# Substitutions at the interface of a minibinder and a DUF4262 protein

Target, a DUF4262 domain-containing protein from Branchiibius: MARMTRESWRRQRDSDLRAKIRRYGYTVLHIGGGCDDPACTEPHSPLSEQFGYTVGLTEHGHPELLVSGLVALDSYRLLNNLGHNIVDHGDRLRPGELIDFGGFGIGAVVEIEDSSRQLTVANEFYRVPYRLPIAALRVVVAGSDRFN

Starting minibinder, 76 residues: MKEETYSDLSPSEAARVVARLVRRYGASNVISSFDFETNTLTIYAYSDDDEPERVTIDFGPLSPERAAALARARRR

Predicted structure:
């Protein structure tokens, strides 16, 4: 009973993702979040536990991208900028590169050795038996304005 | 599966919807995706103990200025 409901939910989620990938070339997911208003008493995940990542760059011959420690809107902004440049302008990111995000600060590109622990949806979506987890890169952002 | 749709929420009201889901399902089980063209947020939440949810928040049409800025950034 619960397993069938979860499978139906996963199919709907994956159908939504497939539609976004078809339309935009990729999509961006953000994990966690909630209220960021100081007056809000509802529980929310701390920034250290929030992260966002792409699903779909794999189909363009590029590792998926992950950012951590940003609120959802900033994850969407950064990852959509990078994803757009990869899909529409042929940009390619490699480990060791530095990216100037202006007011966001400097991003350092680092390889993710095992994407299955954080990019769970992307690995489920592209599931290939007996294969390594999908290729993924972390963009580590260092900038005072975005970590506060 | 439980499905809910909200329209014309303020950003703070939307944040409270996300916070409710985080409280119920745990932060690692709340996944959101925002579509800049439609100005909608879709949230996917599940746990083994509860019925899964899919929540859509439609923020309504963008202002003309905001829509033009997003179109330039997306290069459609």
């Amino acid at each position: 009973m619960a397993r069938m409901t979860r499978e139906s939910w996963r199919r709907q989620r994956d159908s939504d993702l497939r539609a976004k990938i078809r339309r935009y070339g990729y999509t961006v997911l953000h994990i966690g979040g909630g209220c960021d208003d100081p007056a809000c008493t509802e529980p929310h995940s701390p920034l250290s536990e929030q992260f966002g990542y792409t699903v779909g760059l794999t189909e363009h011959g590029h590792p998926e991208l992950l950012v951590s420690g940003l609120v959802a809107l900033d994850s969407y902004r950064l990852l959509n900028n990078l994803g757009h440049n990869i899909v529409d302008h042929g940009d390619r990111l490699r480990p060791g590169e530095l990216i100037d995000f202006g007011g966001f600060g400097i991003g350092a590109v680092v390889e993710i050795e095992d994407s299955s622990r954080q990019l769970t949806v992307a690995n489920e979506f592209y599931r290939v038996p007996y294969r390594l987890p999908i290729a993924a890169l972390r963009v580590v952002v260092a900038g005072s304005d975005r970590f506060n | 599966m439980k499905e809910e749709t909200y329209s014309d929420l303020s950003p703070s009201e939307a944040a409270r919807v996300v916070a409710r889901l985080v409280r119920r399902y745990g932060a690692s089980n709340v996944i959101s995706s925002f579509d800049f063209e439609t100005n909608t947020l879709t949230i996917y939440a599940y746990s083994d103990d509860d019925e899964p949810e899919r929540v859509t928040i439609d923020f309504g049409p963008l202002s003309p200025e905001r829509a033009a800025a997003l179109a330039r950034a997306r290069r459609r």

The site centres on a target strand, Thr27 to Ile31, which pairs with strand 2 of the binder. The target loop that follows meets binder helix 1. The target's helical stretch from Thr5 to Tyr24 faces the binder's sheet and loops, while another helix presents target Tyr76 beside the paired strands.

All structures and outcomes here are computational predictions, and none is a laboratory measurement. Each mutant is built from and compared with the reference, the best design so far, which is initially the starting sequence.

## Helix 1 and the flanks of the paired strand

Binder Arg16→Val/Val22→Thr is predicted to be severely damaging. Both positions lie in helix 1, where Arg16 grazes target Cys35 and Cys40, and Val22 grazes target Gly33 and Ser45. The mutant cannot be placed reliably on the target, and such light contacts do not explain so large an effect.

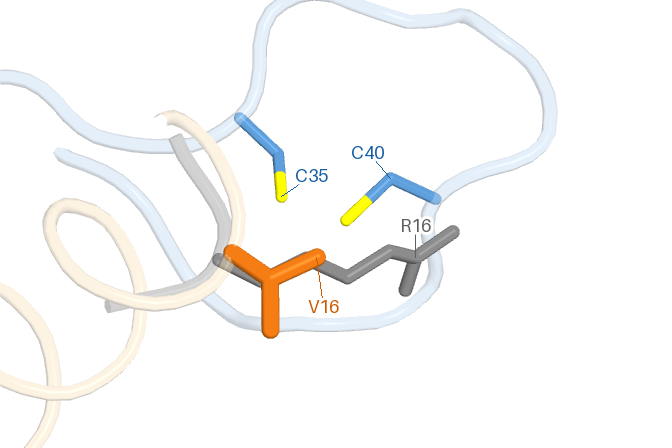
Binder Arg16→Val is overlaid on the reference pose near target Cys35 and Cys40, with the old side chain gray, the new one orange and target residues blue. Only one of the repeated predictions is pictured each time, with dashes for its possible hydrogen bonds; some don't hold up in repeat predictions, and the text doesn't count them.

Ala27→Ile/Phe36→Glu is predicted to be tolerated, but brings no gain and is not kept. In one binder loop, Ile27 exchanges a backbone hydrogen bond with target Gly32 for packing against target Ser45 and Glu49. In another, Glu36 gives up the phenylalanine's contact with target Tyr76 and only brushes target Asn80. Binder Ser33 gains a hydrogen bond to target Lys20, so gains and losses may cancel.

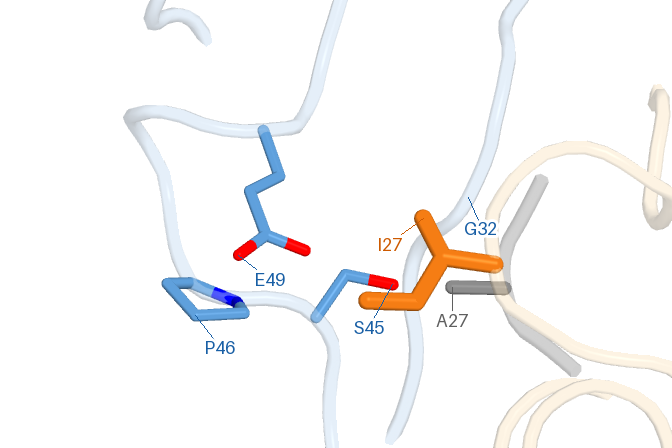
Binder Ala27→Ile is shown with target Gly32, Ser45, Pro46 and Glu49.

With Arg23→Asn/Glu37→Asp, computed binding goes down sharply. Binder Arg23, in helix 1, forms a salt bridge with target Glu42, whereas the neutral asparagine rests against target Pro43. The shorter loop residue Asp37 still hydrogen-bonds to target Tyr24 but loses the salt bridge to target Arg23. The binder also shifts, and either lost charge pair could contribute.

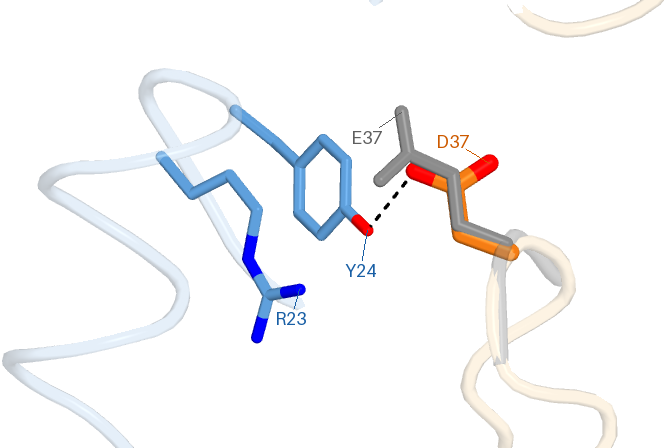
Binder Glu37→Asp appears beside target Arg23 and Tyr24.

Asp35→Tyr/Tyr46→Gln is expected to reduce affinity greatly. In strand 2, binder Asp35 makes a salt bridge with target Lys20 and a hydrogen bond with target Tyr24. The binder's loop residue Tyr46 lies against target Trp9 and hydrogen-bonds to target Arg6. No dependable binding mode emerges, plausibly because one site loses a compact acid and the other an aromatic surface.

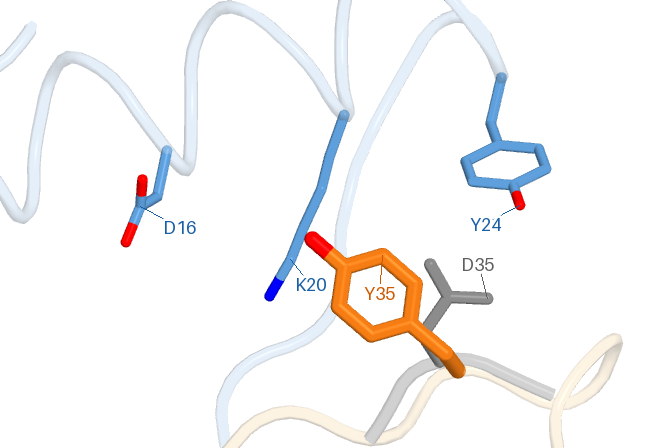
Binder Asp35→Tyr is drawn with target Asp16, Lys20 and Tyr24.

The predicted effect of Leu41→Phe/Arg75→Val is strongly negative. In strand 3, Phe41 presses on target Tyr76, which the leucine hardly reaches. Near the binder's C terminus, Val75 loses the arginine's packing on target His84 and merely skims target Asp100. The binder moves, and its Tyr46 and Asp48 lose their polar bonds to target Arg6, suggesting that the cost is partly paid far from the substitutions.

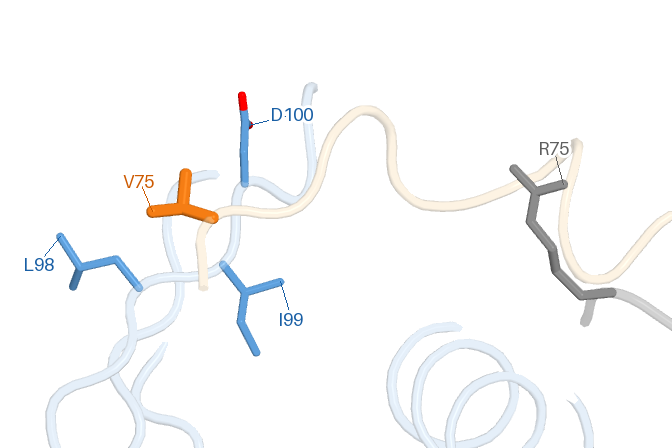
Binder Arg75→Val is shown near target Leu98, Ile99 and Asp100, with the earlier binder overlaid on the new pose.

## Strand 2 and its surroundings

Ser33→Asp/Phe34→Leu is predicted to be advantageous and becomes the reference. Ser33 of binder strand 2 hydrogen-bonds to the backbone of target Val28. Asp33 instead forms a salt bridge with target Lys20, hydrogen-bonds to target Thr27 and lies against target Leu29. Leu34 retains the packing on target Tyr76. Another acid near the lysine is a plausible source of the gain, although the substitutions are not tested separately.

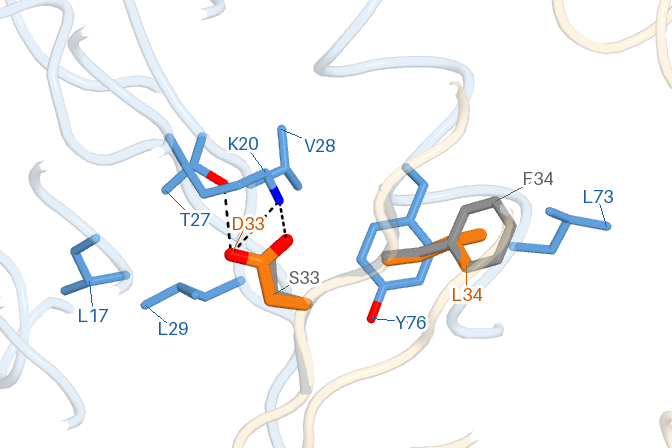
Binder Ser33→Asp/Phe34→Leu is shown among target residues including Lys20, Thr27, Leu29 and Tyr76.

Arg16→Tyr/Val22→Thr is predicted to destabilize the complex. In the new reference, binder Arg16 contacts target Cys35, and binder Val22 contacts target Gly32 and His44. Tyr16 meets target Glu42 instead, Thr22 makes only glancing contacts, and binder Val18 loses target Gly33. Looser packing of helix 1 may be responsible, but the polar threonine is again accompanied by a change at position 16.

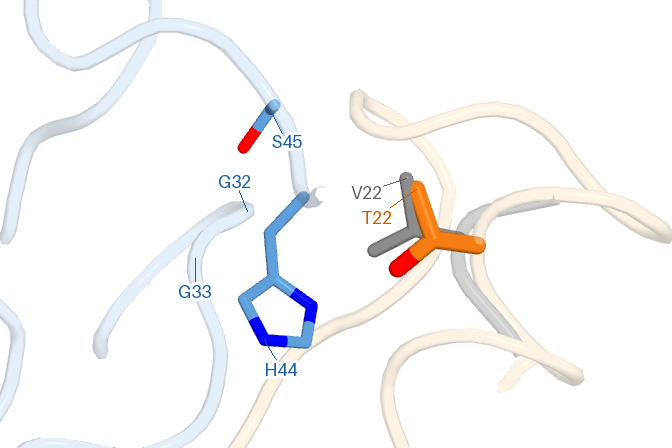
Binder Val22→Thr appears with target Gly32, Gly33, His44 and Ser45.

For Val30→Lys/Ala45→Tyr, computed binding goes down steeply. Binder Val30, in strand 2, shares a backbone hydrogen bond with target Gly32, and Ala45, in strand 3, lightly touches target Trp9. The mutant's position is uncertain. Both new side chains are much larger and may crowd the sheet where it approaches the target.

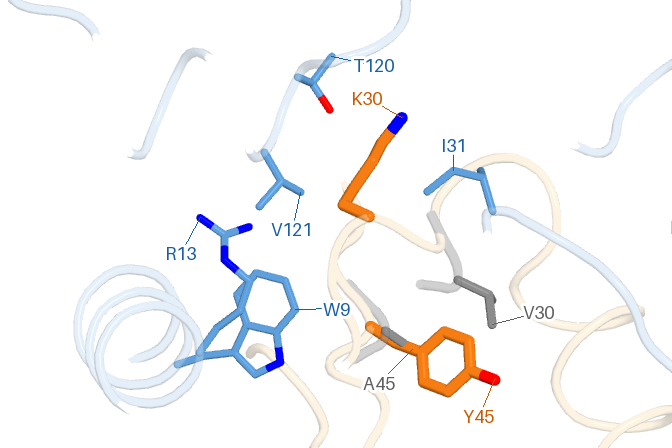
Binder Val30→Lys/Ala45→Tyr is overlaid on the reference pose with target Trp9, Arg13, Ile31, Thr120 and Val121.

Arg23→Lys/Asp33→Leu is predicted to be highly damaging. Binder Lys23 retains little of the arginine's contact with target Pro43. Leu33 fits against target Lys20, Thr27 and Leu29, but cannot supply the aspartate's salt bridge or hydrogen bond. Packing alone seems a poor replacement in this polar spot, though the helix substitution may share the cost.

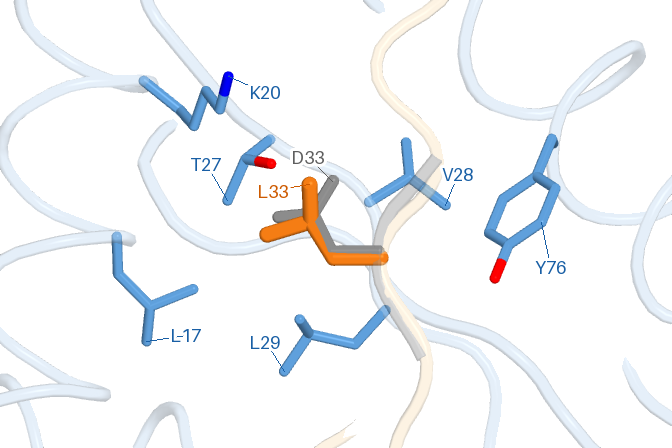
Binder Asp33→Leu is drawn with nearby target residues, including Lys20, Thr27 and Leu29.

Ser32→Leu/Leu34→Tyr is expected to reduce affinity. Binder Leu32 preserves the backbone hydrogen bonds to target His30 and Tyr76 and adds packing on target His30 and Gly33. Binder Tyr34 stays against target Tyr76. These contacts do not account for the decline, although extra bulk on strand 2 is a possible cause.

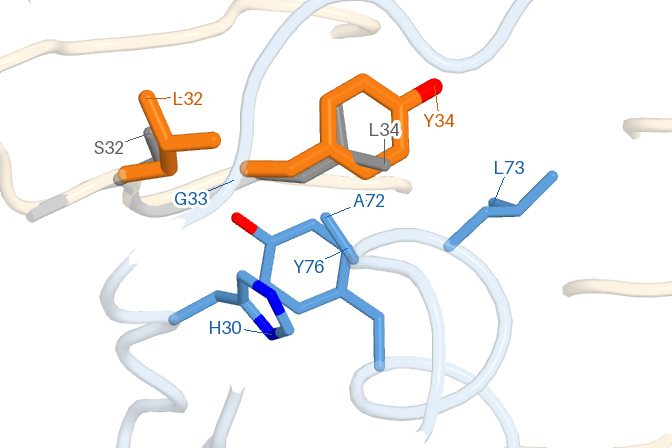
Binder Ser32→Leu/Leu34→Tyr is shown with target His30, Gly33, Ala72, Leu73 and Tyr76.

## The sheet and its connecting loops

Ala27→Asp/Arg54→Asp has a large negative predicted effect. Binder Ala27 bonds through its backbone to target Gly32, while Arg54, in strand 4, lies on target Gln12 and pairs with target Asp16. The mutant has no well-defined placement. Charge reversal probably turns that salt bridge into repulsion, and Asp27 may also sit unfavorably near target Glu49.

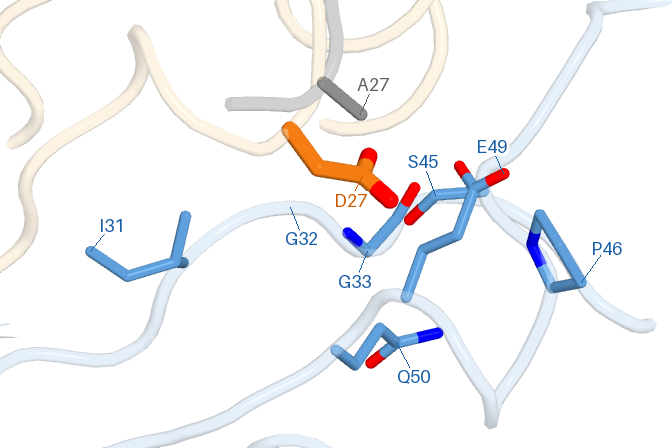
Binder Ala27→Asp is overlaid on the reference pose near target residues including Gly32, Ser45 and Glu49.

Ala27→Gly/Asp35→Glu is predicted to destabilize the complex substantially. Gly27 keeps the backbone bond to target Gly32. Glu35 still touches target Lys20 and hydrogen-bonds to target Tyr24, but its salt bridge to the lysine is absent. The acid's length may therefore matter as well as its charge, and glycine could add a penalty by making the loop more flexible.

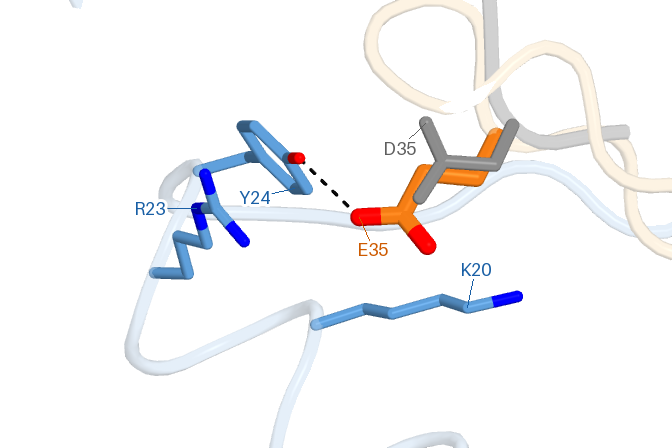
Binder Asp35→Glu appears beside target Lys20, Arg23 and Tyr24.

Ile31→Tyr/Thr56→Pro is expected to reduce affinity severely. Binder Ile31 makes hydrophobic contact with target Leu29 and Ile31, whereas binder Thr56 has no persistent partner on the target. No reliable complex is obtained. Tyrosine may be too large for the patch, or proline may disrupt strand 4 by removing a backbone hydrogen-bond donor.

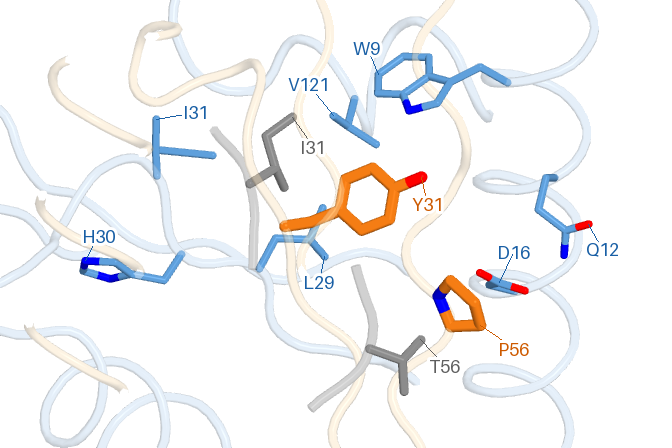
Binder Ile31→Tyr/Thr56→Pro is overlaid on the reference pose among target residues including Trp9, Asp16, Leu29 and Ile31.

Asp33→Asn/Tyr46→Trp leaves computed binding about level, and the reference stands. Asn33 loses the salt bridge to target Lys20, but keeps the hydrogen bond to target Thr27 and adds one to the backbone of target Val28. Trp46 stays on target Trp9 while losing target Arg6, and binder Ser32 gains a hydrogen bond to the backbone of target His30. Hydrogen bonding may thus compensate for the missing charge at position 33.

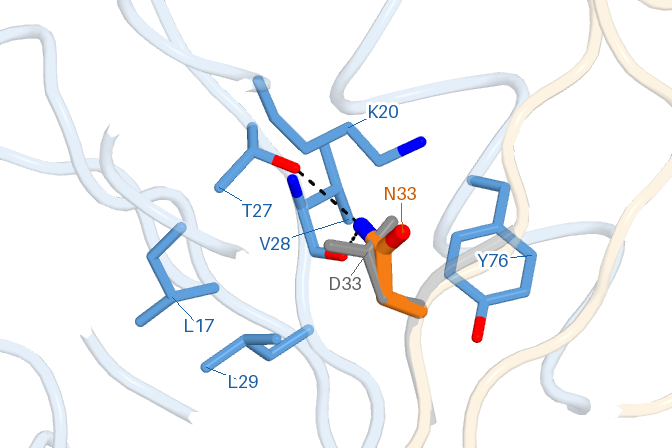
Binder Asp33→Asn is shown with target residues including Lys20, Thr27, Val28 and Leu29.

## Strand 2 and the binder's helices

Glu37→Asp/Arg74→His is predicted to be tolerated and is not carried forward. Asp37 again keeps target Tyr24 and loses the salt bridge to target Arg23. In helix 2, His74 reaches target Asn80, where the arginine has no steady contact. Unless that new packing masks a loss, the bridge is dispensable, which points to binder Arg23→Asn as the likelier problem in the earlier mutant containing Asp37.

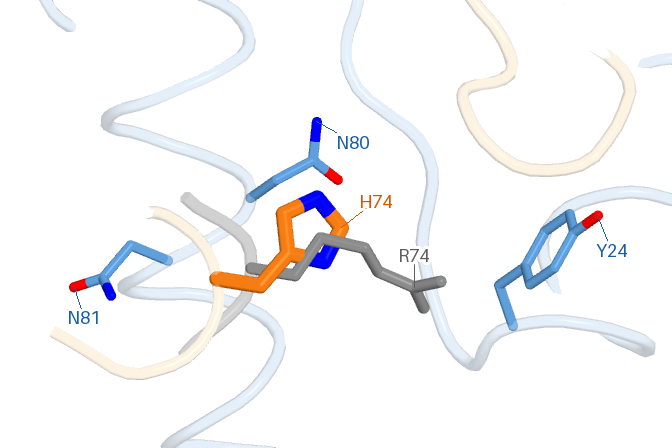
Binder Arg74→His is drawn with target Tyr24, Asn80 and Asn81.

The predicted effect of Arg20→Leu/Ile31→Thr is sharply negative. Binder Arg20, in helix 1, only brushes target Glu42, while binder Ile31 covers target Leu29 and Ile31. The mutant cannot be positioned with confidence. Threonine is smaller and more polar than isoleucine, so this and the tyrosine mutant suggest a need for a fitted aliphatic residue, though neither isolates position 31.

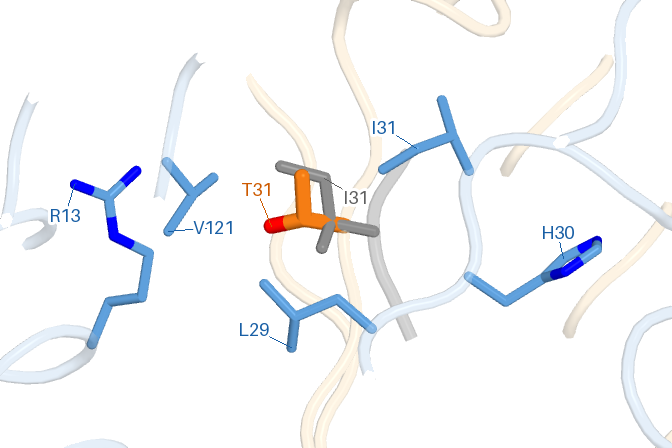
Binder Ile31→Thr is overlaid on the reference pose with target Arg13, Leu29, His30, Ile31 and Val121.

Leu34→His/Glu53→Pro is predicted to be very damaging. Binder Leu34 rests on target Tyr76, and the backbone of binder Glu53 hydrogen-bonds to target Trp9. The mutant's binding mode is unresolved. Proline may distort strand 4 at that bond, and histidine offers a more polar surface than either leucine or the original phenylalanine.

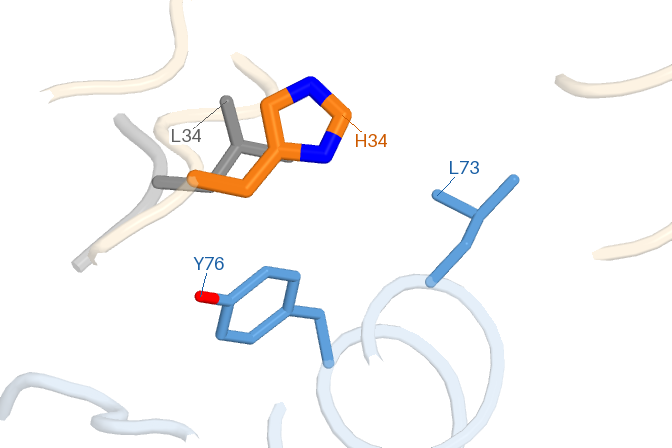
Binder Leu34→His appears beside target Leu73 and Tyr76.

With Val22→Leu/Asp33→Ile, computed binding goes far down. In the reference, binder Val22 sits against target Gly32 and His44, and binder Asp33 bonds to target Lys20 and Thr27. The new contacts cannot be assigned reliably. Isoleucine, like leucine at 33, lacks a polar side chain, and the larger residue at 22 may crowd the target loop.

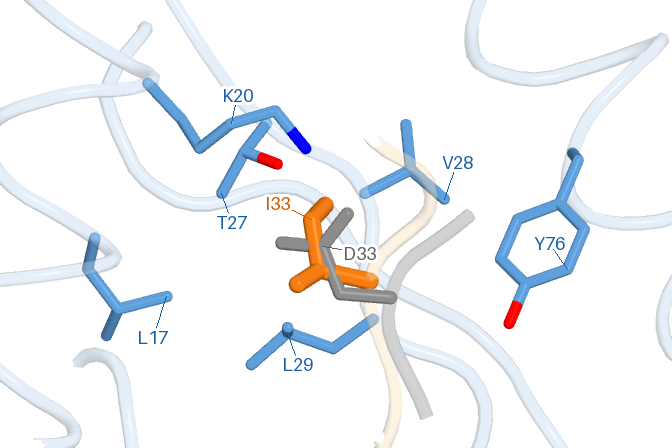
Binder Asp33→Ile is overlaid on the reference pose near target residues including Lys20, Thr27 and Leu29.

Phe36→Leu/Arg72→Ala is expected to enhance affinity greatly and becomes the reference. Binder Phe36 contacts target Leu73, Tyr76 and Asn80, of which Leu36 keeps only Asn80. In helix 2, Arg72 scarcely reaches target Asn81, whereas Ala72 makes a backbone hydrogen bond to it and packs against target Arg77. Binder Glu65 and Ala69 now meet target Leu73, and binder Leu34 gains a backbone hydrogen bond to target Tyr76, although binder Glu37 loses its hydrogen bond to target Tyr24. The smaller side chains probably let helix 2 settle against the target helix, but their separate contributions are unknown.

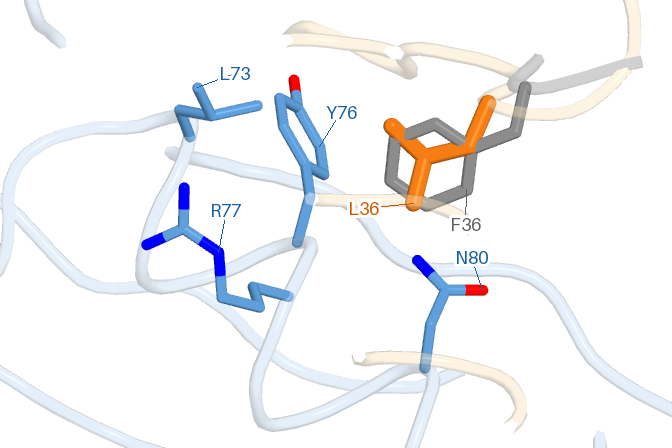
Binder Phe36→Leu is shown with target Leu73, Tyr76, Arg77 and Asn80.

## The whole interface

The best design carries Ser33→Asp/Phe34→Leu/Phe36→Leu/Arg72→Ala. Its predicted binding is far better than that of the starting design, and its interface is modelled with confidence.

Final sequence: MKEETYSDLSPSEAARVVARLVRRYGASNVISDLDLETNTLTIYAYSDDDEPERVTIDFGPLSPERAAALAAARRR

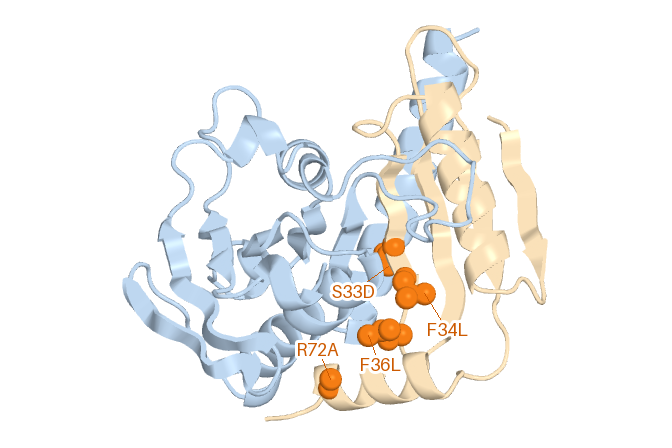
The final complex is shown with the target pale blue, the binder pale orange and the side chains that differ from the start as orange spheres.

The predictions favor a binder whose strand 2 pairs with the target backbone at His30 and Gly32. Along that binder strand, they favor isoleucine at 31 against target Leu29 and Ile31, a small residue at 32, and a nonpolar one at 34 against target Tyr76. Position 33 suits aspartate or asparagine, which both hydrogen-bond to target Thr27, and position 35 suits aspartate, which engages target Lys20 and Tyr24.

Around this core, the favored designs keep binder Tyr44 and an aromatic residue at 46 on target Trp9, with binder Asp48 opposite target Arg6 and binder Arg54 opposite target Asp16. They also retain Val22 and Arg23 in binder helix 1. Leucine at 36 together with alanine at 72 appears to bring binder helix 2 onto the target surface from Leu73 to Asn81.

Because the substitutions come in pairs, advice on any single position remains an inference. Within that limit, the predictions disfavor hydrophobic residues at binder position 33, polar or oversized ones at 31, longer ones at 35, added bulk at 30 and 45, an acid at 54, and proline in strand 4.